# Mutating a helical minibinder against FlgN

Target, FlgN from Bacillota: MKERRICLSLKPIIDILEELLHLHVEFVDLSKTKTNVVKNGDVDTLSSIIARERKLSRKMEKVEKERQQYMATWFEANQPQKQEQTVTTLLSQVESEKDKEQLIELTTELVRTMAQLKQQEQLNRMLIQQSLQFVHFSLDLMNPTIESMNYGTDKEKQVRTKQSLFDSKV

Starting binder, 76 residues: DLKELEELLEKALKAVDNASKKASSSDGSDDDDDEDDEAIKFIKIMLKKAKDFLKIIGEEMDDNLEEIIESILESI

Modelled complex:
């Protein structure tokens, strides 16, 4: 007698994967907005976006932890000897073609959206690094001018400097 | 580096504050004072914007998004 130990529903895993996908889609949208905000130098809006992204990141961690806990429960009940408790491994155990197709679709979309998010955040990182380089360069140009403001209250030295420049050219 | 930029920025802000104090204590309503006041004002605005930007970037560099994404990808 061959008995299959499929005791728990796949609906909670499907629902959790749908929520993970929606959170990543929302994060992609915020990340695209961040790109424009960095280009425009809108620091106040950037601060607001970063705060929203941190809330999304915490929610993504919570939902992923729930998925892993349910996956562990599912494998303990149905395949207790399996060490790799991934969605890919779960797919090899699913008998329902409807559930299998839905899991494949969700997993494919999730991976595609996560790749999109990584690409957008890499672009944002490059833009931020360019902005930091511009700030550094601007500060370096300002240092001689700013030091001259403090020193420039001694107007006698300023006059001598201008005369020296005229004298040294042929 | 972000710390080097923050130190450079604070040095510039102190220098601008010192320049502003000297301008206030001088008996000068000359044309030169008008140009110096505008230059100091512009530099202060630019330095404040740079300070706000560096603070926000410090918060962005502390995020853990890549760790979250990689953890999910490994378990899929």
């Amino acid at each position: 007698m061959k008995e299959r130990r499929i005791c728990l529903s796949l609906k909670p895993i499907i629902d959790i994967l749908e929520e993970l996908l929606h959170l990543h889609v929302e994060f992609v949208d915020l990340s695209k907005t961040k790109t424009n905000v960095v280009k425009n130098g809108d620091v106040d809006t950037l601060s607001s976006i970063i705060a929203r992204e941190r809330k999304l990141s915490r929610k993504m961690e919570k939902v992923e932890k729930e998925r892993q806990q349910y996956m562990a429960t599912w494998f303990e009940a149905n395949q207790p000897q399996k060490q790799e408790q991934t969605v890919t491994t779960l797919l090899s155990q699913v008998e329902s073609e409807k559930d299998k197709e839905q899991l494949i679709e969700l997993t494919t979309e999730l991976v595609r959206t996560m790749a999109q998010l990584k690409q957008q955040e890499q672009l944002n990182r490059m833009l931020i690094q360019q902005s930091l380089q511009f700030v550094h360069f601007s500060l370096d140009l300002m240092n001689p001018t700013i030091e001259s403001m403090n020193y420039g209250t001694d107007k006698e030295k300023q006059v001598r400097t201008k005369q020296s420049l005229f004298d040294s050219k042929v | 580096d972000l710390k080097e930029l923050e130190e450079l920025l604070e040095k510039a802000l102190k220098a601008v504050d010192n320049a502003s104090k000297k301008a206030s204590s001088s008996d000068g309503s000359d044309d030169d004072d008008d140009e110096d006041d505008e230059a100091i004002k512009f530099i202060k605005i630019m330095l404040k914007k740079a300070k706000d930007f560096l603070k926000i970037i410090g918060e962005e560099m502390d995020d853990n998004l890549e760790e979250i994404i990689e953890s999910i990808l490994e378990s899929i």

The site is mostly helical. Binder helix 1 lies along target L132, H136, L139 and I146. Helix 2 meets target V43, L46 and I128, and helix 3 runs past target L117 and M114 toward the loop at T86. All structures and binding outcomes here come from calculation, not experiment.

Each mutant is compared with the template, the best design so far. Mutated positions belong to the binder, and the residues they contact belong to the target.

## 1. Positions 8 and 52

L to F at position 8 plus D to F at position 52 lowers predicted affinity. On helix 1, F8 adds H136 and N143 to the leucine's L139 contact. On helix 2, F52 packs against V43, L46 and S47, where aspartate only grazed V43. However, binder L9, V16 and K22 lose contacts, so the rings may be shifting helix 1.

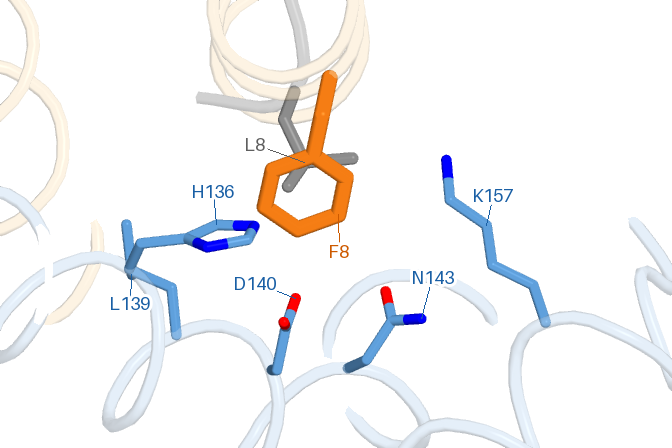
Position 8, L (old, gray) to F (new, orange), with target H136, L139 and N143 (blue). In every panel, a dashed line is a polar contact in that particular model; a bond that most other predictions lack is treated as absent in the text.

## 2. Position 75

S to W at position 75 leaves predicted binding essentially unchanged. Near the end of helix 3, serine hydrogen-bonds to E64 and R67. Tryptophan instead packs against I13, L17, R67, M71, T86 and V87 and makes a backbone hydrogen bond with V87. The trade seems to be even.

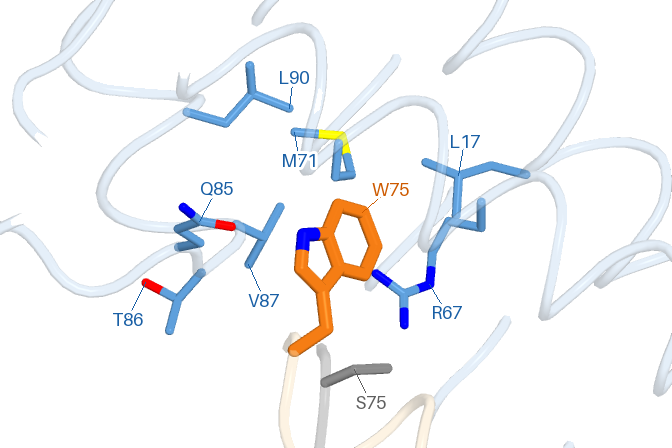
S to W at position 75, with target L17, R67, M71 and V87.

## 3. Position 60

E to Y at position 60 is favored by the calculation. This helix 2 glutamate forms a salt bridge with K34 but sits near the acidic E53 and E121. Tyrosine packs against K34, I50, R125 and I128 and hydrogen-bonds to E121, probably replacing repulsion with a good fit. This mutant becomes the template.

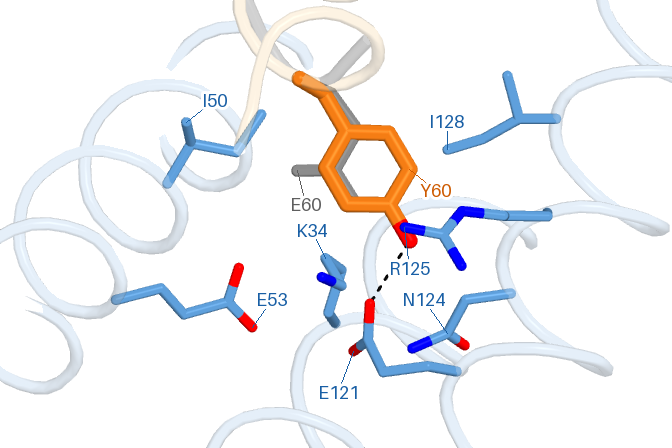
E to Y at position 60, with target K34, I50, E121, R125 and I128.

## 4. Positions 8 and 53

Predicted affinity falls with L to H at position 8 and F to L at position 53. Both residues at 8 make only marginal contact. On helix 2, F53 reaches V43, L46 and S131, while leucine keeps only V43. That is the clearer loss, though the pair cannot assign blame.

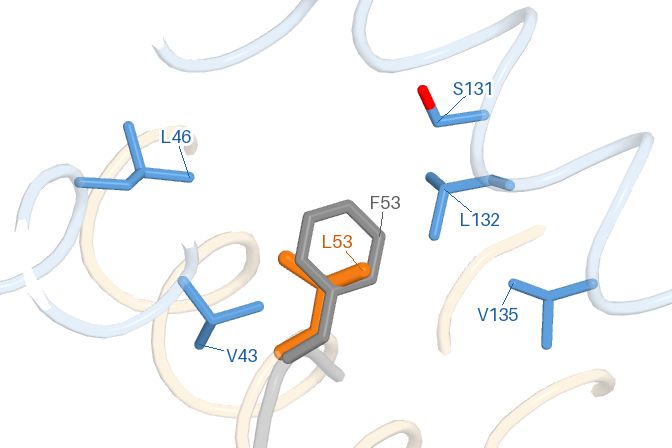
F to L at position 53, with target V43, L46 and S131.

## 5. Position 76

I to L at position 76 makes no real difference to predicted binding. The terminal residue keeps its backbone hydrogen bonds with V87 and T88, which need no particular side chain. Leucine adds packing against V87, T107 and L110, with no evident benefit.

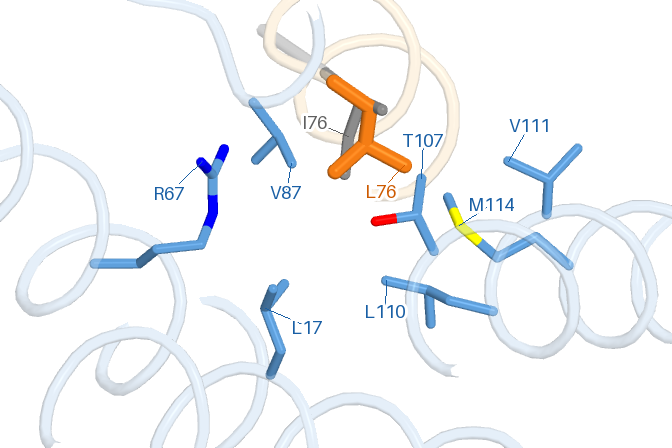
I to L at position 76, with target V87, T107 and L110.

## 6. Positions 9 and 53

L to T at position 9 with F to V at position 53 is strongly disfavored by the calculation. Threonine on helix 1 hardly reaches L139, which leucine packed against. Valine gives up the ring's packing and only brushes V43 and V135. Both shorter side chains plausibly leave gaps.

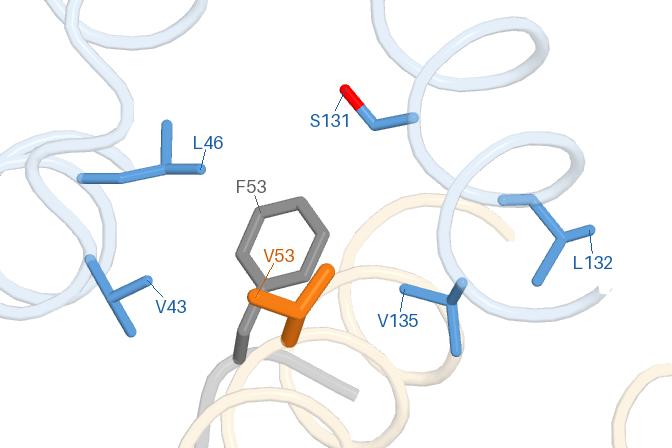
F to V at position 53, with target V43, L46, S131 and V135.

## 7. Position 5

L to W at position 5 is expected to reduce affinity. This helix 1 leucine rests on L132 and H136, whereas tryptophan lies over V135, H136 and L139. Binder I57 also loses L132, although binder F53 picks it up. The large ring may disturb a patch that suits leucine.

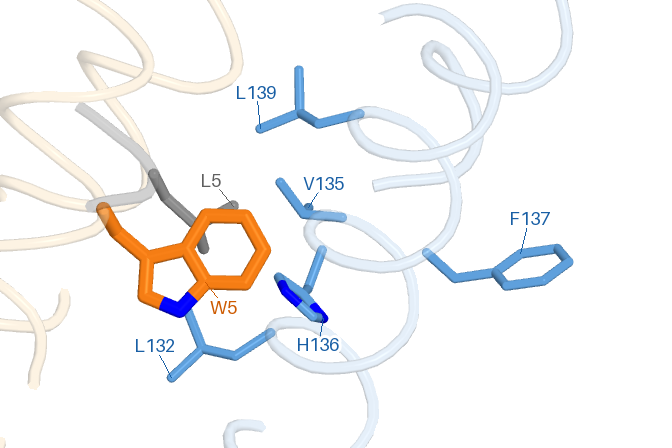
L to W at position 5, with target L132, V135, H136 and L139.

## 8. Positions 56 and 73

With I to Q at position 56 and L to Y at position 73, predicted binding is reduced. Glutamine on helix 2 gains a hydrogen bond to S47 but abandons V43 and L46. Tyrosine on helix 3 keeps V111 but loses M114. Either loss of hydrophobic packing could be responsible.

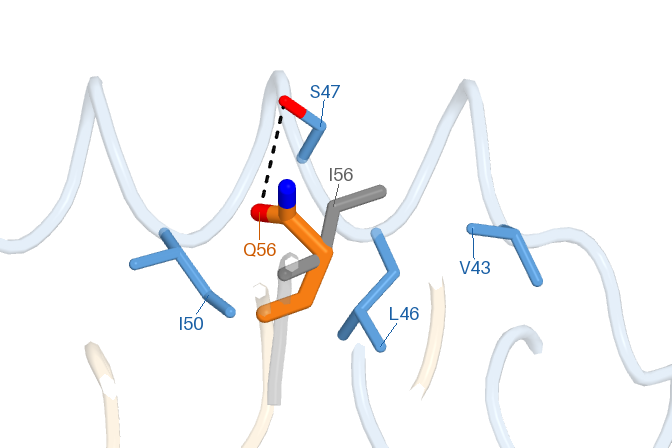
I to Q at position 56, with target V43, L46 and S47.

## 9. Position 53

Predicted affinity falls for F to G at position 53. With no side chain, the packing against V43, L46 and S131 dwindles to a faint touch on V43, and binder I56 loses V43 too. Glycine also tends to destabilize helices.

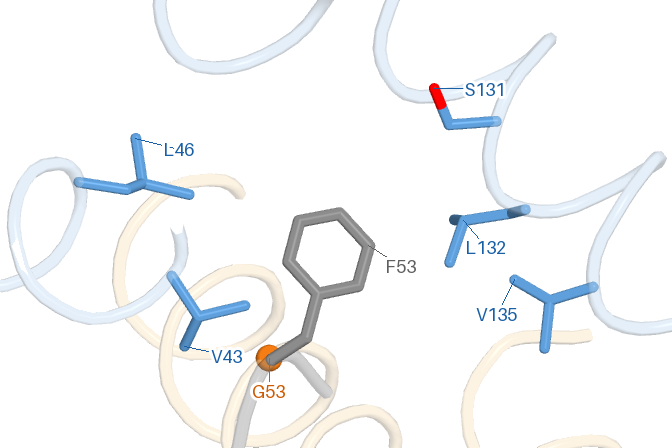
F to G at position 53, with target V43, L46 and S131.

## 10. Positions 60 and 75

Y to K at position 60 and S to Y at position 75 together cut predicted affinity sharply. Lysine retains only I50 and loses the E121 hydrogen bond. Y75 turns glancing contacts into packing on R67, M71 and Q85 through V87. Since tryptophan was tolerated at 75, position 60 is the likelier cause.

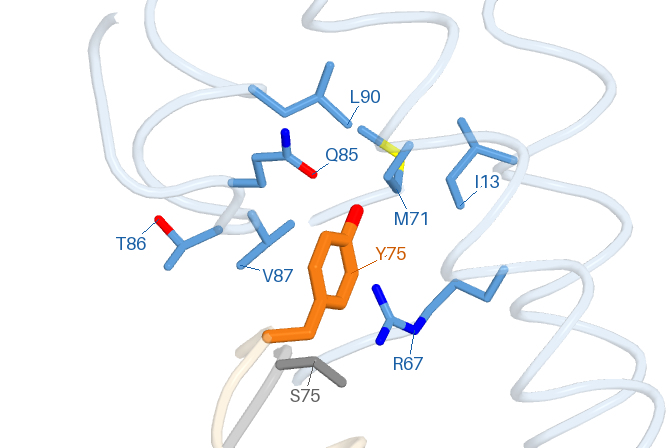
S to Y at position 75, with target R67, M71, Q85, T86 and V87.

## 11. Positions 8 and 9

The calculation disfavors L to I at position 8 combined with L to F at position 9. Isoleucine packs against H136 and L139, which leucine only skimmed, and F9 keeps the L139 contact. These contacts do not explain the decline.

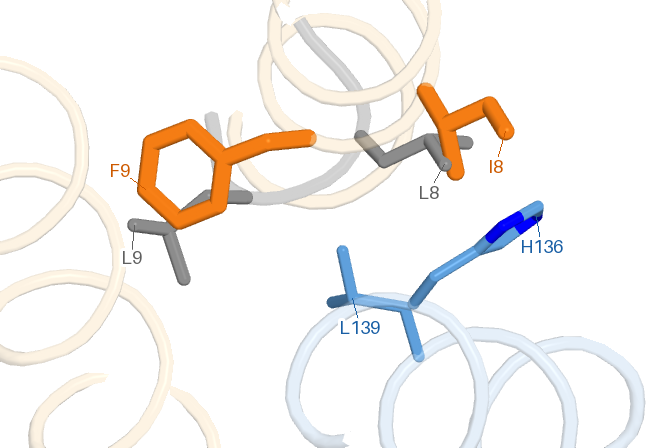
L to I at position 8 and L to F at position 9, with target H136 and L139.

## 12. Position 53

F to L at position 53, alone, greatly reduces predicted binding. Leucine again holds V43 but misses L46 and S131, suggesting that the aromatic ring is needed to span them. The contacts do not show why this costs more than glycine, or than the same mutation in mutant 4.

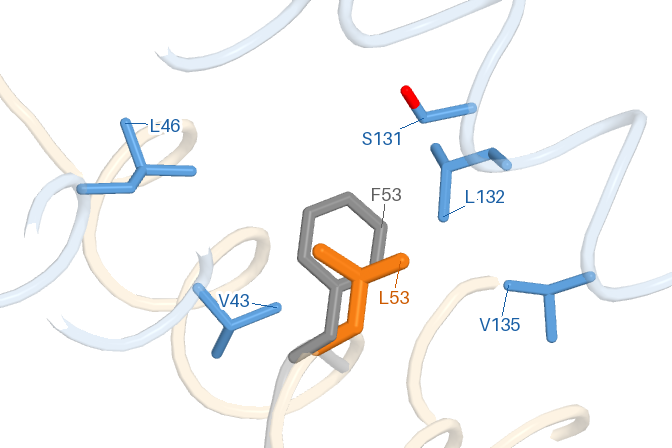
F to L at position 53, with target V43, L46 and S131.

## 13. Position 43

I to F at position 43 is expected to enhance affinity. Isoleucine on helix 2 scarcely reaches M142, while phenylalanine packs against M142, T145, I146 and M149. The longer side chain apparently covers an underused, largely nonpolar surface. The mutation joins Y60 in the template.

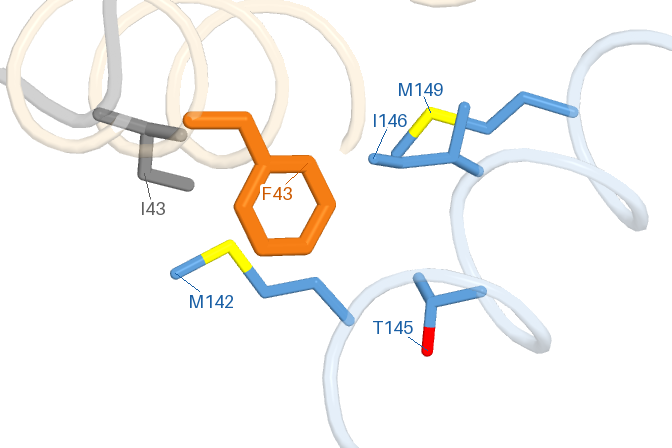
I to F at position 43, with target M142, T145, I146 and M149.

## 14. Positions 9 and 60

Predicted affinity drops steeply with L to M at position 9 and Y to A at position 60. Methionine preserves the L139 contact. Alanine keeps I50 but loses K34, R125, I128 and the E121 hydrogen bond. Removing tyrosine is the probable cause, though it is not isolated here.

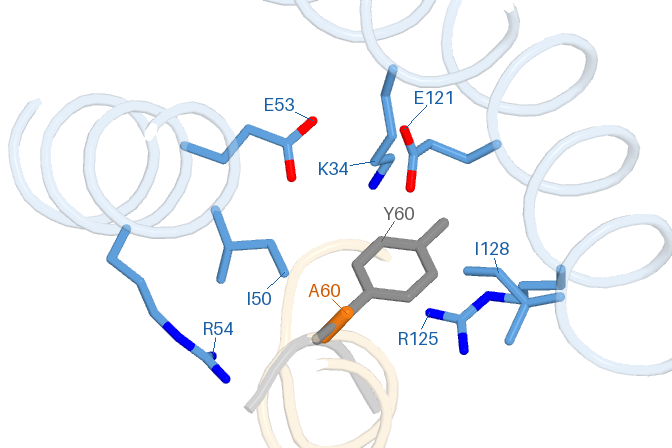
Y to A at position 60, with target K34, I50, E121, R125 and I128.

## 15. Position 16

V to T at position 16 is disfavored by the calculation. Valine on helix 1 packs against I146. Threonine has a similar shape but makes no stable contact, and binder F43 loses I146 as well. A hydroxyl seems unwelcome in this hydrophobic cluster.

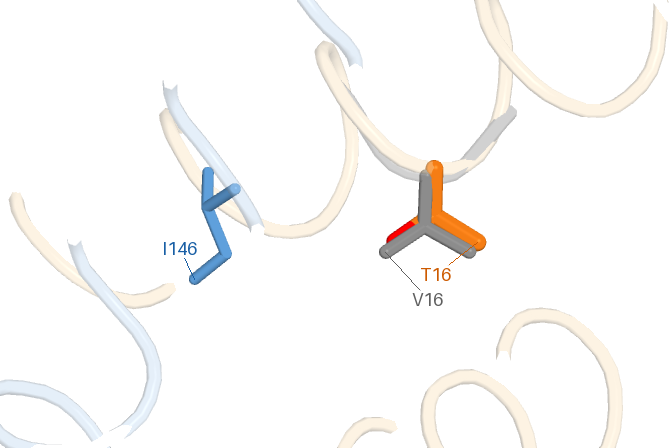
V to T at position 16, with target I146.

## 16. Positions 8 and 63

Predicted binding is improved by L to K at position 8 with D to L at position 63. Lysine trades H136 for L139 and forms a salt bridge with D140. At the end of helix 2, leucine gives up aspartate's salt bridge with R125 and packs against E53 and R54, presumably along their carbon chains. Either mutation could drive the gain, and both enter the template.

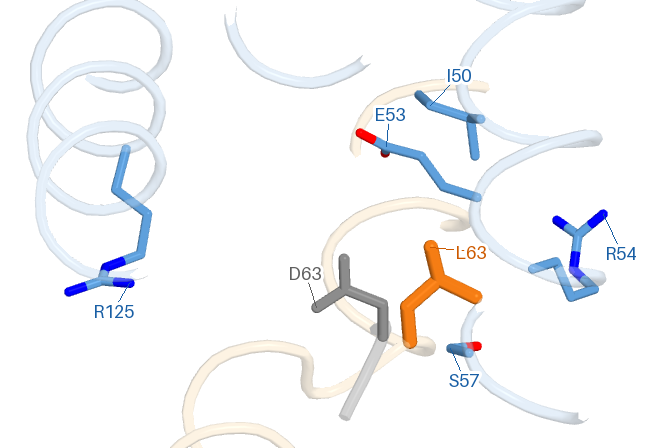
D to L at position 63, with target E53, R54 and R125.

## 17. Position 69

For I to L at position 69, predicted affinity holds about level. This helix 3 residue keeps L117 and exchanges K118 for M114, so the two isomers appear similarly suited. The template keeps isoleucine.

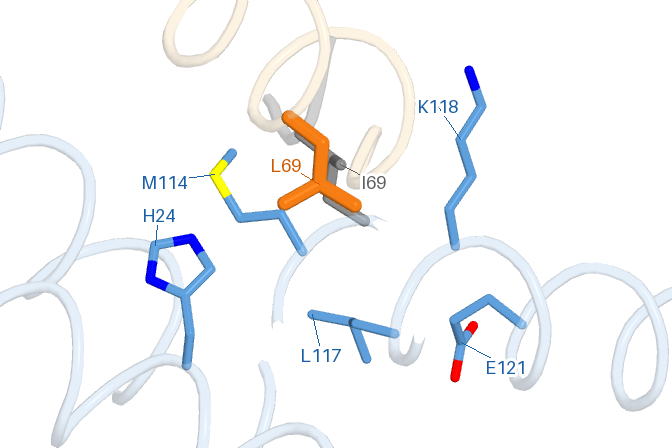
I to L at position 69, with target M114, L117 and K118.

## 18. Position 15

A to N at position 15 leaves predicted binding much as it was. Both residues hydrogen-bond to N150 through the helix 1 backbone, and the asparagine side chain adds no contact.

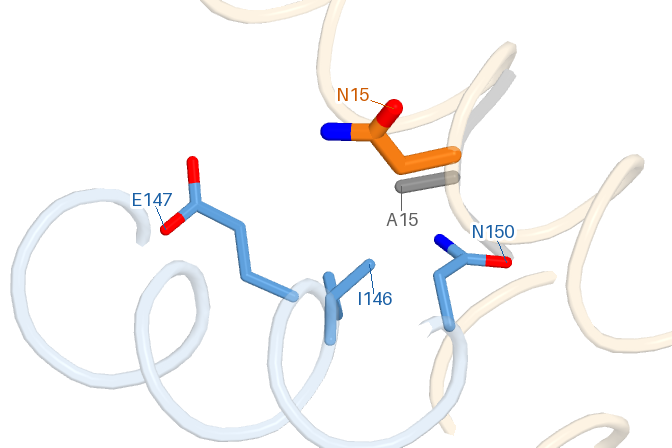
A to N at position 15, with target I146 and N150.

## The best design and what FlgN wants

Mutant 16 is the best overall, carrying K8, F43, Y60 and L63. Its predicted binding is far better than the starting binder's, and its interface is modelled with confidence.

Final sequence: DLKELEEKLEKALKAVDNASKKASSSDGSDDDDDEDDEAIKFFKIMLKKAKDFLKIIGEYMDLNLEEIIESILESI

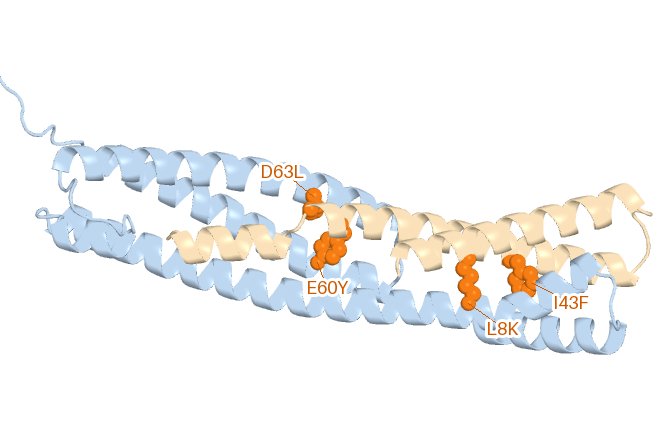
The final complex, with the target pale blue, the binder pale orange and the changed side chains as orange spheres.

The predictions favor three aromatic anchors on binder helix 2: F43 on the target's M142 to M149 stretch, F53 across target V43, L46 and S131, and Y60 against target I50 and I128 with a hydrogen bond to E121. Around these, they favor aliphatic L5 and V16 and, on evidence from double mutants only, L9, I56 and L73. K8 near target D140 and L63 against target E53 and R54 are favored as a pair. Binder positions 15, 69, 75 and 76 tolerate the single substitutions tried, without predicted gain.

The calculations argue against shrinking F53, replacing Y60, putting a polar group at 16 or placing tryptophan at 5. Extra contacts alone do not guarantee better predicted binding.